Client: How can a binder cover a site that mixes exposed hydrocarbon with polar and charged groups? My target is a universal stress protein from Chitinophagaceae.

Target: MTNILVPTDFTAYSLMMAEQAMKNGNYEKCNIVLFHAFQPPVSPLDMLGAGHRDPSCELMSEPFRQACKQLKDSHGSRINKIIVRCMTGSTRSVFRNFVEANDIDLIYCPEDYYFKPVHDRSVDPQFLFKKCGVPVLKSGVRKTEPVYEQPFMPSFPMAAQ

Starting 81-residue minibinder: MSEEFKRKKRRRRLRIGPFNIVVNEVVEEDKDTGETETSYSIRIYDVDDPDPDNYIELWLDEKSAKKFIKELKEKYGVEEQ

Backbone model:
Amino acid sequence: MTNILVPTDFTAYSLMMAEQAMKNGNYEKCNIVLFHAFQPPVSPLDMLGAGHRDPSCELMSEPFRQACKQLKDSHGSRINKIIVRCMTGSTRSVFRNFVEANDIDLIYCPEDYYFKPVHDRSVDPQFLFKKCGVPVLKSGVRKTEPVYEQPFMPSFPMAAQ
Amino acid sequence: MSEEFKRKKRRRRLRIGPFNIVVNEVVEEDKDTGETETSYSIRIYDVDDPDPDNYIELWLDEKSAKKFIKELKEKYGVEEQ
Repeated sequence: MTNILVPTDFTAYSLMMAEQAMKNGNYEKCNIVLFHAFQPPVSPLDMLGAGHRDPSCELMSEPFRQACKQLKDSHGSRINKIIVRCMTGSTRSVFRNFVEANDIDLIYCPEDYYFKPVHDRSVDPQFLFKKCGVPVLKSGVRKTEPVYEQPFMPSFPMAAQ
Repeated sequence: MSEEFKRKKRRRRLRIGPFNIVVNEVVEEDKDTGETETSYSIRIYDVDDPDPDNYIELWLDEKSAKKFIKELKEKYGVEEQ
């Protein structure tokens, strides 16, 4: 089982990246960890009393949840699960702890990755990926023939945005 | 994991109010400079929730982790072992 970390903006754009990550190698089966980092310190005590256990729940729209399910169902032979994991922290040492605790085997972050700050406290994760202890895959595809392909990603993320 | 760092880990368990808390401490030493940095992962379980997968997990630097535990102790009035 291969655990692949993919940065997410909670839109279809990040799910296109997750699909690219799964297809980029010959993984028998993989878990997709959709990752988002937030600025610290969030008042951590308030998270205990507010009813939400994970800050990412505020960003998980129903269209996004359905798109995750569709991606997983479309690739059920290769994707075991798609999960969202957030990190409240922006230091590389904290990220190395996250990588180890979640058994991350590799990170997929393409060279043309575009960071969209979807929350006031969203952190561009690219600095975290340096010296993180696992490979970072930045480019996909040099072995495919030039083929007339339609991009999967819509011109703009989900209409409900 | 990165070969540039030595990592030393310690786990502590404590009860603070209605919470069972697992604190994982990691001390990293940069092999080139000898500089150290301490960071934490903190899992928080509600003692009344029987689901072992229902927890809050926090990823904090040393300053933030110490502040978080201090604030919990002040609010719920329990001592760390």

Consultant: It must bury greasy surface while giving polar groups partners to replace water. The binder's helix covers target Pro44, Leu45 and Leu48, while its sheet meets the target helix bearing Arg96, Asn97, Phe98 and Glu100. All structures and outcomes here are computed predictions, unverified by measurement.

Client: What does the first trial, E28D+Y40M, do to the strength of the complex?

Consultant: It is predicted to weaken it. Binder Glu28, on strand 2, touches target Ser93 and forms a salt bridge with Arg96, while binder Tyr40 grazes target Asn97. Aspartate may be too short for that bridge, but the variant cannot be placed reliably.

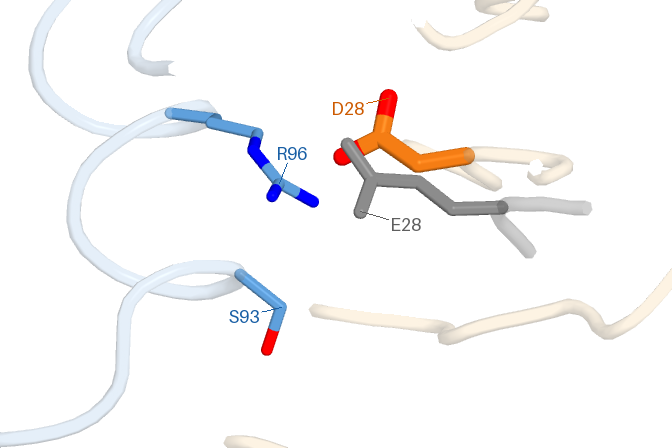
E28D beside target Ser93 and Arg96, with the old side chain gray, the new orange and target residues blue. Each close-up shows one of several predicted models, with close polar atoms joined by dashes; the text goes by what most predictions agree on, which may be fewer bonds.

Client: Should S2A+W59F bind worse than the parent sequence, our best so far?

Consultant: No, it is expected to bind far better, and both substitutions carry forward. On strand 4, Phe59 keeps tryptophan's packing against target Asn97, Phe98 and Ala101 but leaves Met87. Binder Ala2 only brushes target Gly133, so I suspect the smaller ring's fit matters more.

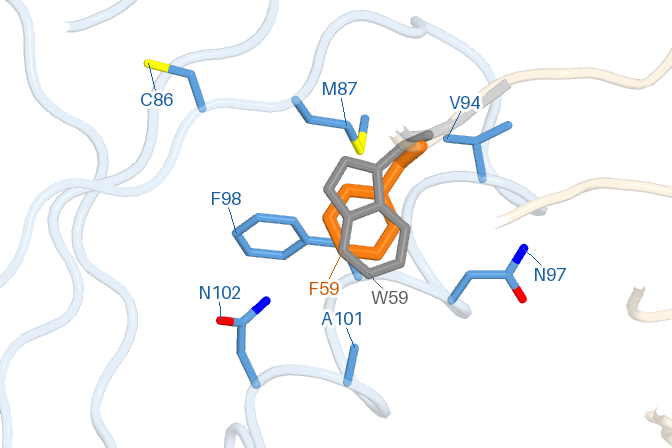
W59F among target Met87, Asn97, Phe98 and Ala101.

Client: What would you expect from V26K+E28N?

Consultant: Probably much weaker binding, with no dependable pose. In the parent sequence, Val26 rests on target Asn97 and binder Glu28 pairs with target Arg96. Removing that acid while adding a positive charge nearby plausibly repels the arginine.

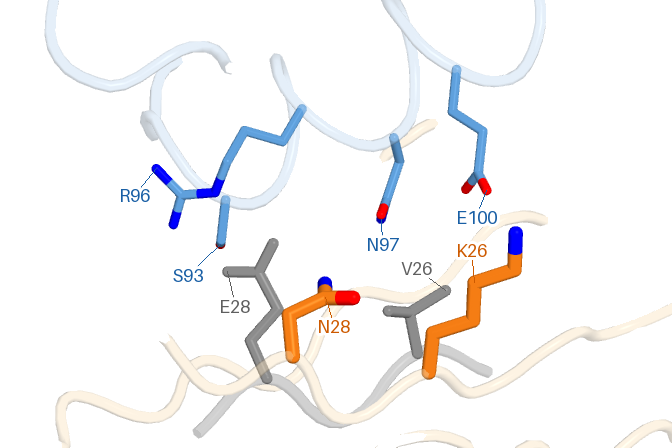
V26K+E28N overlaid on the parent's pose, near target Ser93, Arg96, Asn97 and Glu100.

Client: What does E71D+K75Y do to the complex?

Consultant: It weakens it in the model. Both helix positions originally touch target Leu45. Binder Asp71 keeps that contact but loses glutamate's hydrogen bond to target Ser43, perhaps through shorter reach, and binder Tyr75 finds no lasting partner.

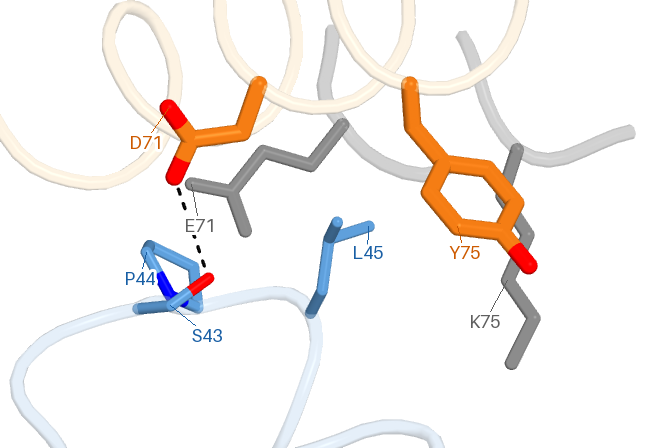
E71D+K75Y beside target Ser43, Pro44 and Leu45.

Client: Should F59W+K67A bind worse than the parent sequence?

Consultant: Yes, far worse, by prediction. Trp59 adds contacts with target Met87, Val94 and Thr88, but alanine loses binder Lys67's packing on target Pro44 and its hydrogen bond to the Val42 backbone. Extra contacts need not mean a better fit.

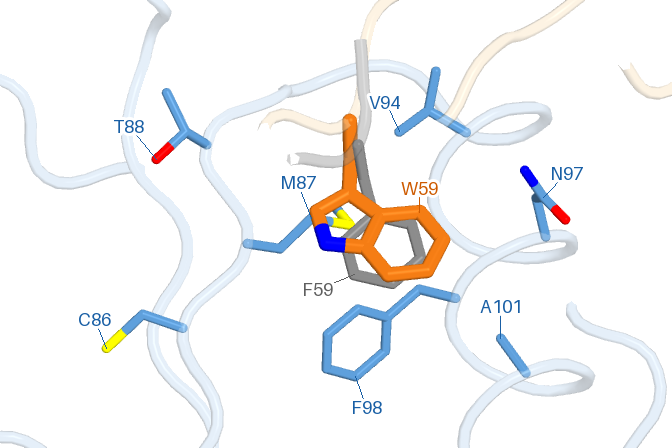
F59W among target Met87, Thr88, Val94 and Phe98.

Client: How would you expect R7Q+K75E to affect binding?

Consultant: Probably weaken it greatly. Arg7, on binder strand 1, hydrogen-bonds to target Asn97 and pairs with Glu100; neutral glutamine merely grazes Arg96. Binder Glu75 also loses lysine's contact with target Leu45, so both patches may suffer.

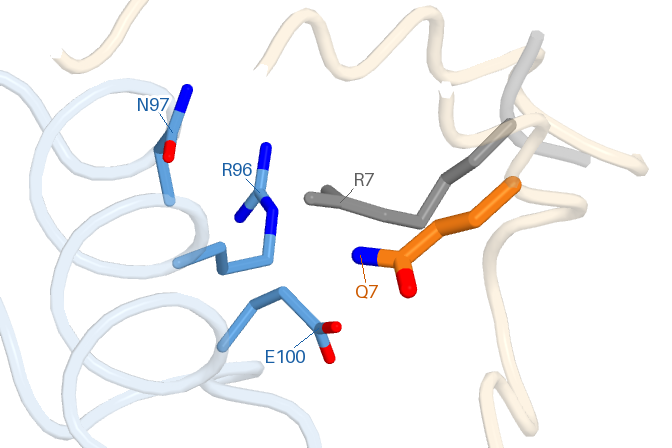
R7Q near target Arg96, Asn97 and Glu100.

Client: What does F5Y+F59L do to affinity?

Consultant: Predicted affinity falls sharply. Binder Tyr5 lies against target Arg96 as phenylalanine does. Binder Leu59 keeps target Phe98 but trades Asn97 and Ala101 for Met87 and Val94, suggesting that a branched chain substitutes poorly for a flat ring.

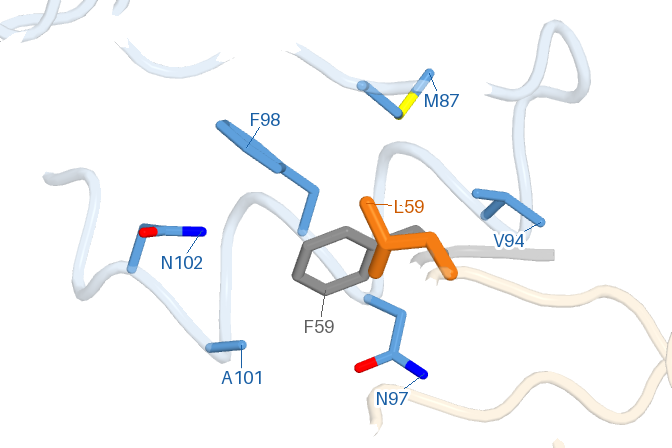
F59L among target Met87, Val94, Asn97, Phe98 and Ala101.

Client: Should E4L+E57R bind worse than the parent sequence?

Consultant: No, the prediction is better binding, and both are kept. Loop residue Leu4 touches target Lys131 as glutamate does, while binder Asp30 gains a salt bridge to that lysine and binder Met1 reaches target Arg96. These indirect gains may help. Position 57, previously unengaged, only skims target Arg53 and Ala101.

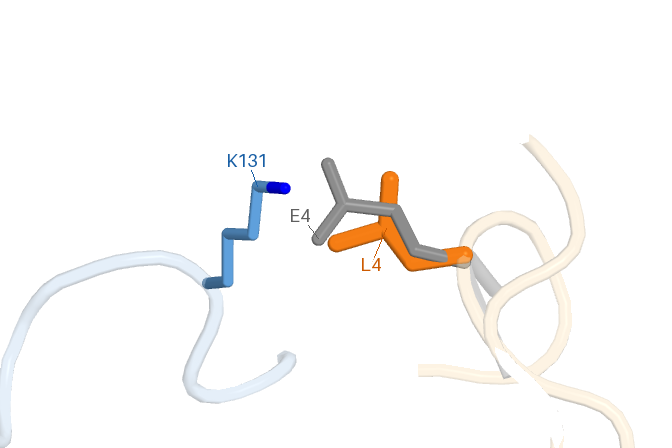
E4L beside target Lys131.

Client: What would you expect L4Q+K67E to do?

Consultant: Probably weaken binding. Gln4 scarcely reaches target Lys131, and the recent gains at binder Met1 and Asp30 disappear. Binder Glu67 hardly touches target Pro44 and, unlike lysine, cannot donate a hydrogen bond to the Val42 backbone.

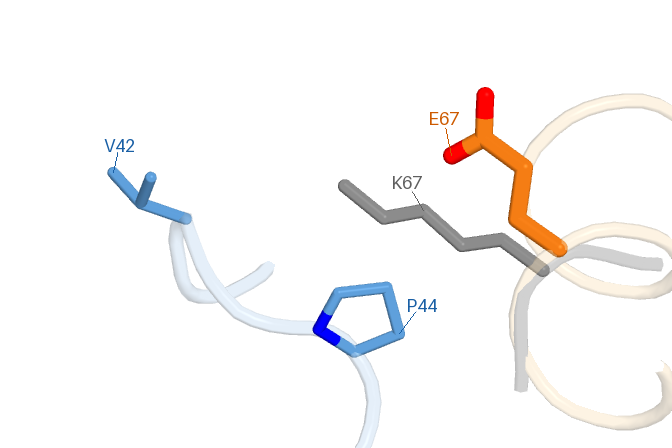
K67E beside target Val42 and Pro44.

Client: What does L4Y+F59Y do to the complex?

Consultant: It is computed to weaken it greatly. Tyr4 still touches target Lys131. Binder Tyr59 hydrogen-bonds to target Asn102 but leaves Asn97 and Ala101, and binder Arg7 loses its bond to Asn97. The added hydroxyl may pull the ring out of place.

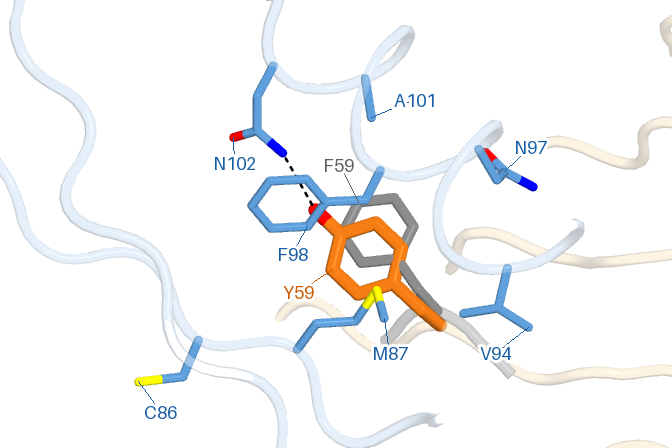
F59Y among target Asn97, Phe98, Ala101 and Asn102.

Client: Should R57E+F59W bind worse than the parent sequence?

Consultant: Yes, far worse in the model. Trp59 touches the same target residues as phenylalanine, now including Met87. Binder Glu57 loses only glancing contacts, and binder Leu60 leaves target Met47. The contacts hardly explain so large a drop.

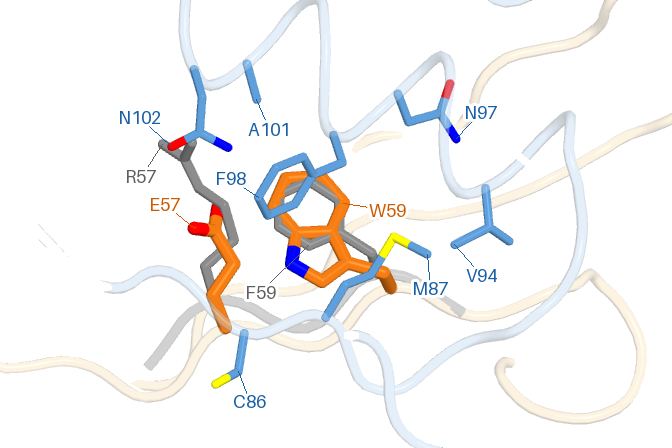
R57E+F59W near target Met87, Phe98, Ala101 and Asn102.

Client: What effect would you expect from R7F+E71Q?

Consultant: Probably a large loss of affinity. Phe7 touches target Glu100 but cannot reproduce arginine's salt bridge there or its hydrogen bond to Asn97. Binder Gln71 stays against target Pro44 and Leu45 but loses the Ser43 bond.

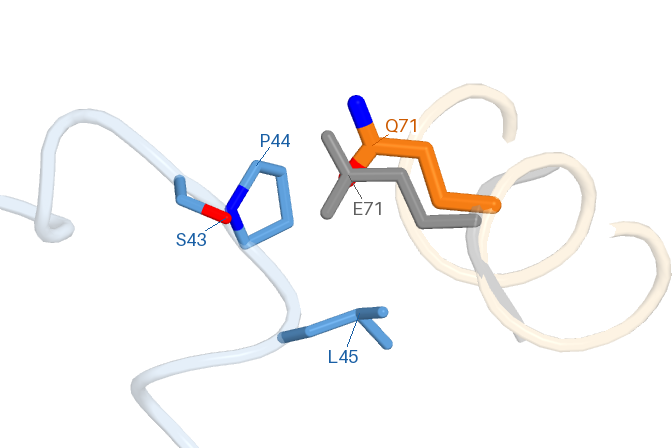
E71Q beside target Ser43, Pro44 and Leu45.

Client: What does S41V+D61S do to binding strength?

Consultant: It is predicted to increase it, and both join the parent sequence. On strand 3, Val41 rests against target Asn97, where serine has no steady contact. Binder Ser61 grazes target Val94, whereas aspartate also brushes Thr91. Added packing or less charge near hydrocarbon could help, as could binder Arg57's new hydrogen bond to target Asn102.

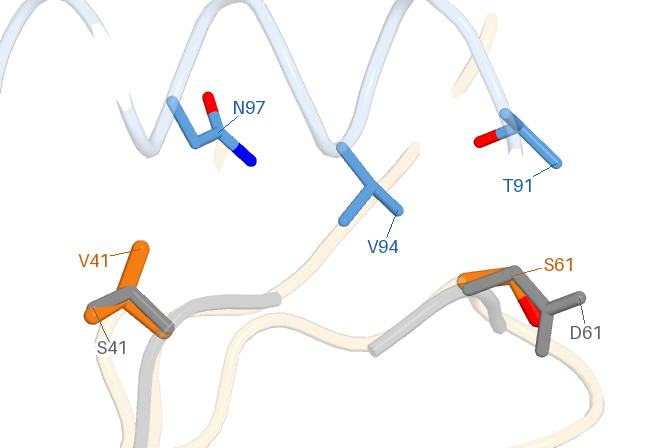
S41V+D61S near target Thr91, Val94 and Asn97.

Client: Should F19V+F59T bind worse than the parent sequence?

Consultant: Yes, it is predicted to be far worse, with no trustworthy placement. Binder Phe19 covers target Leu48, and binder Phe59 covers the patch around target Phe98. Smaller side chains presumably leave both underfilled.

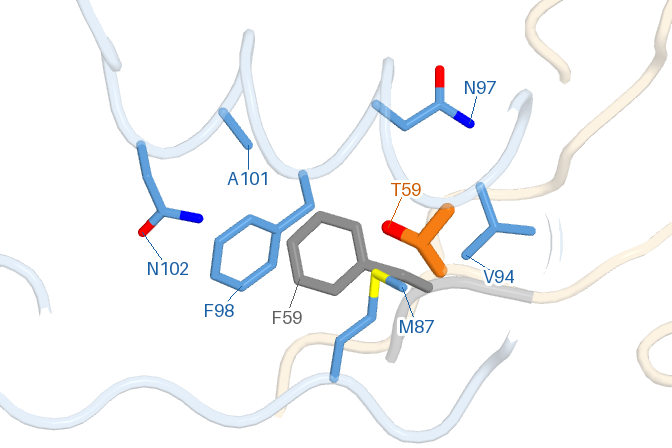
F59T overlaid on the parent's pose, near target Met87, Asn97, Phe98 and Ala101.

Client: What would you expect K67L+K75Y to do?

Consultant: Probably weaken binding. Neither replacement holds a target contact, whereas the lysines reach target Val42, Pro44 and Leu45. Lysine's flexible hydrocarbon stem and hydrogen-bonding tip seem to suit this edge.

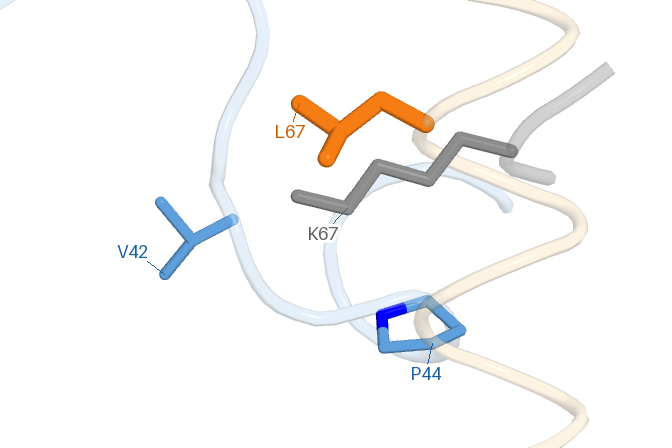
K67L beside target Val42 and Pro44.

Client: Which design comes out best overall?

Consultant: The one carrying S2A+E4L+S41V+E57R+W59F+D61S, predicted to bind far better than the start, with a confidently modelled interface.

Its sequence: MAELFKRKKRRRRLRIGPFNIVVNEVVEEDKDTGETETSYVIRIYDVDDPDPDNYIRLFLSEKSAKKFIKELKEKYGVEEQ

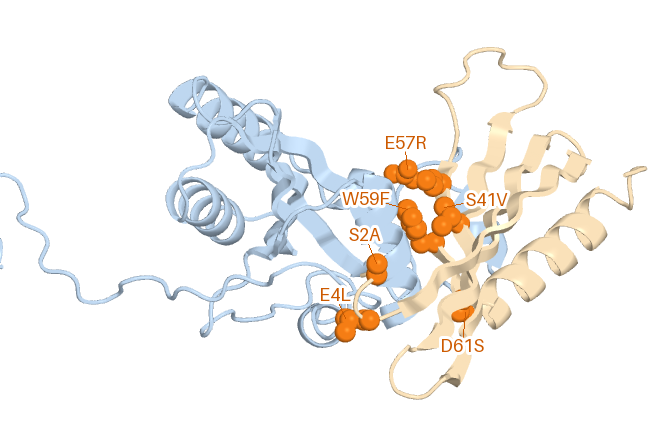
The final complex, with the target pale blue, the binder pale orange and substituted side chains as orange spheres.

Client: What does this target want from a binder?

Consultant: Every trial pairs substitutions, so individual preferences are inferences. The predictions favor phenylalanine at binder position 59, against target Met87, Asn97, Phe98 and Ala101. Around it they favor matched charges: binder Arg7 with target Glu100, binder Glu28 with target Arg96, and binder Asp30 with target Lys131. Valines at binder positions 26 and 41 suit target Asn97, and binder Leu4, Arg57 and Ser61 accompany gains.

At the target's patch from Val42 to Leu48, they favor hydrophobic cover from binder Phe19, Phe68 and Leu72, edged by the long polar chains of Lys67, Glu71 and Lys75. They disfavor replacing those edge residues, removing the charge at 7, shortening or neutralizing the acid at 28, and making 59 larger, hydroxylated or nonaromatic.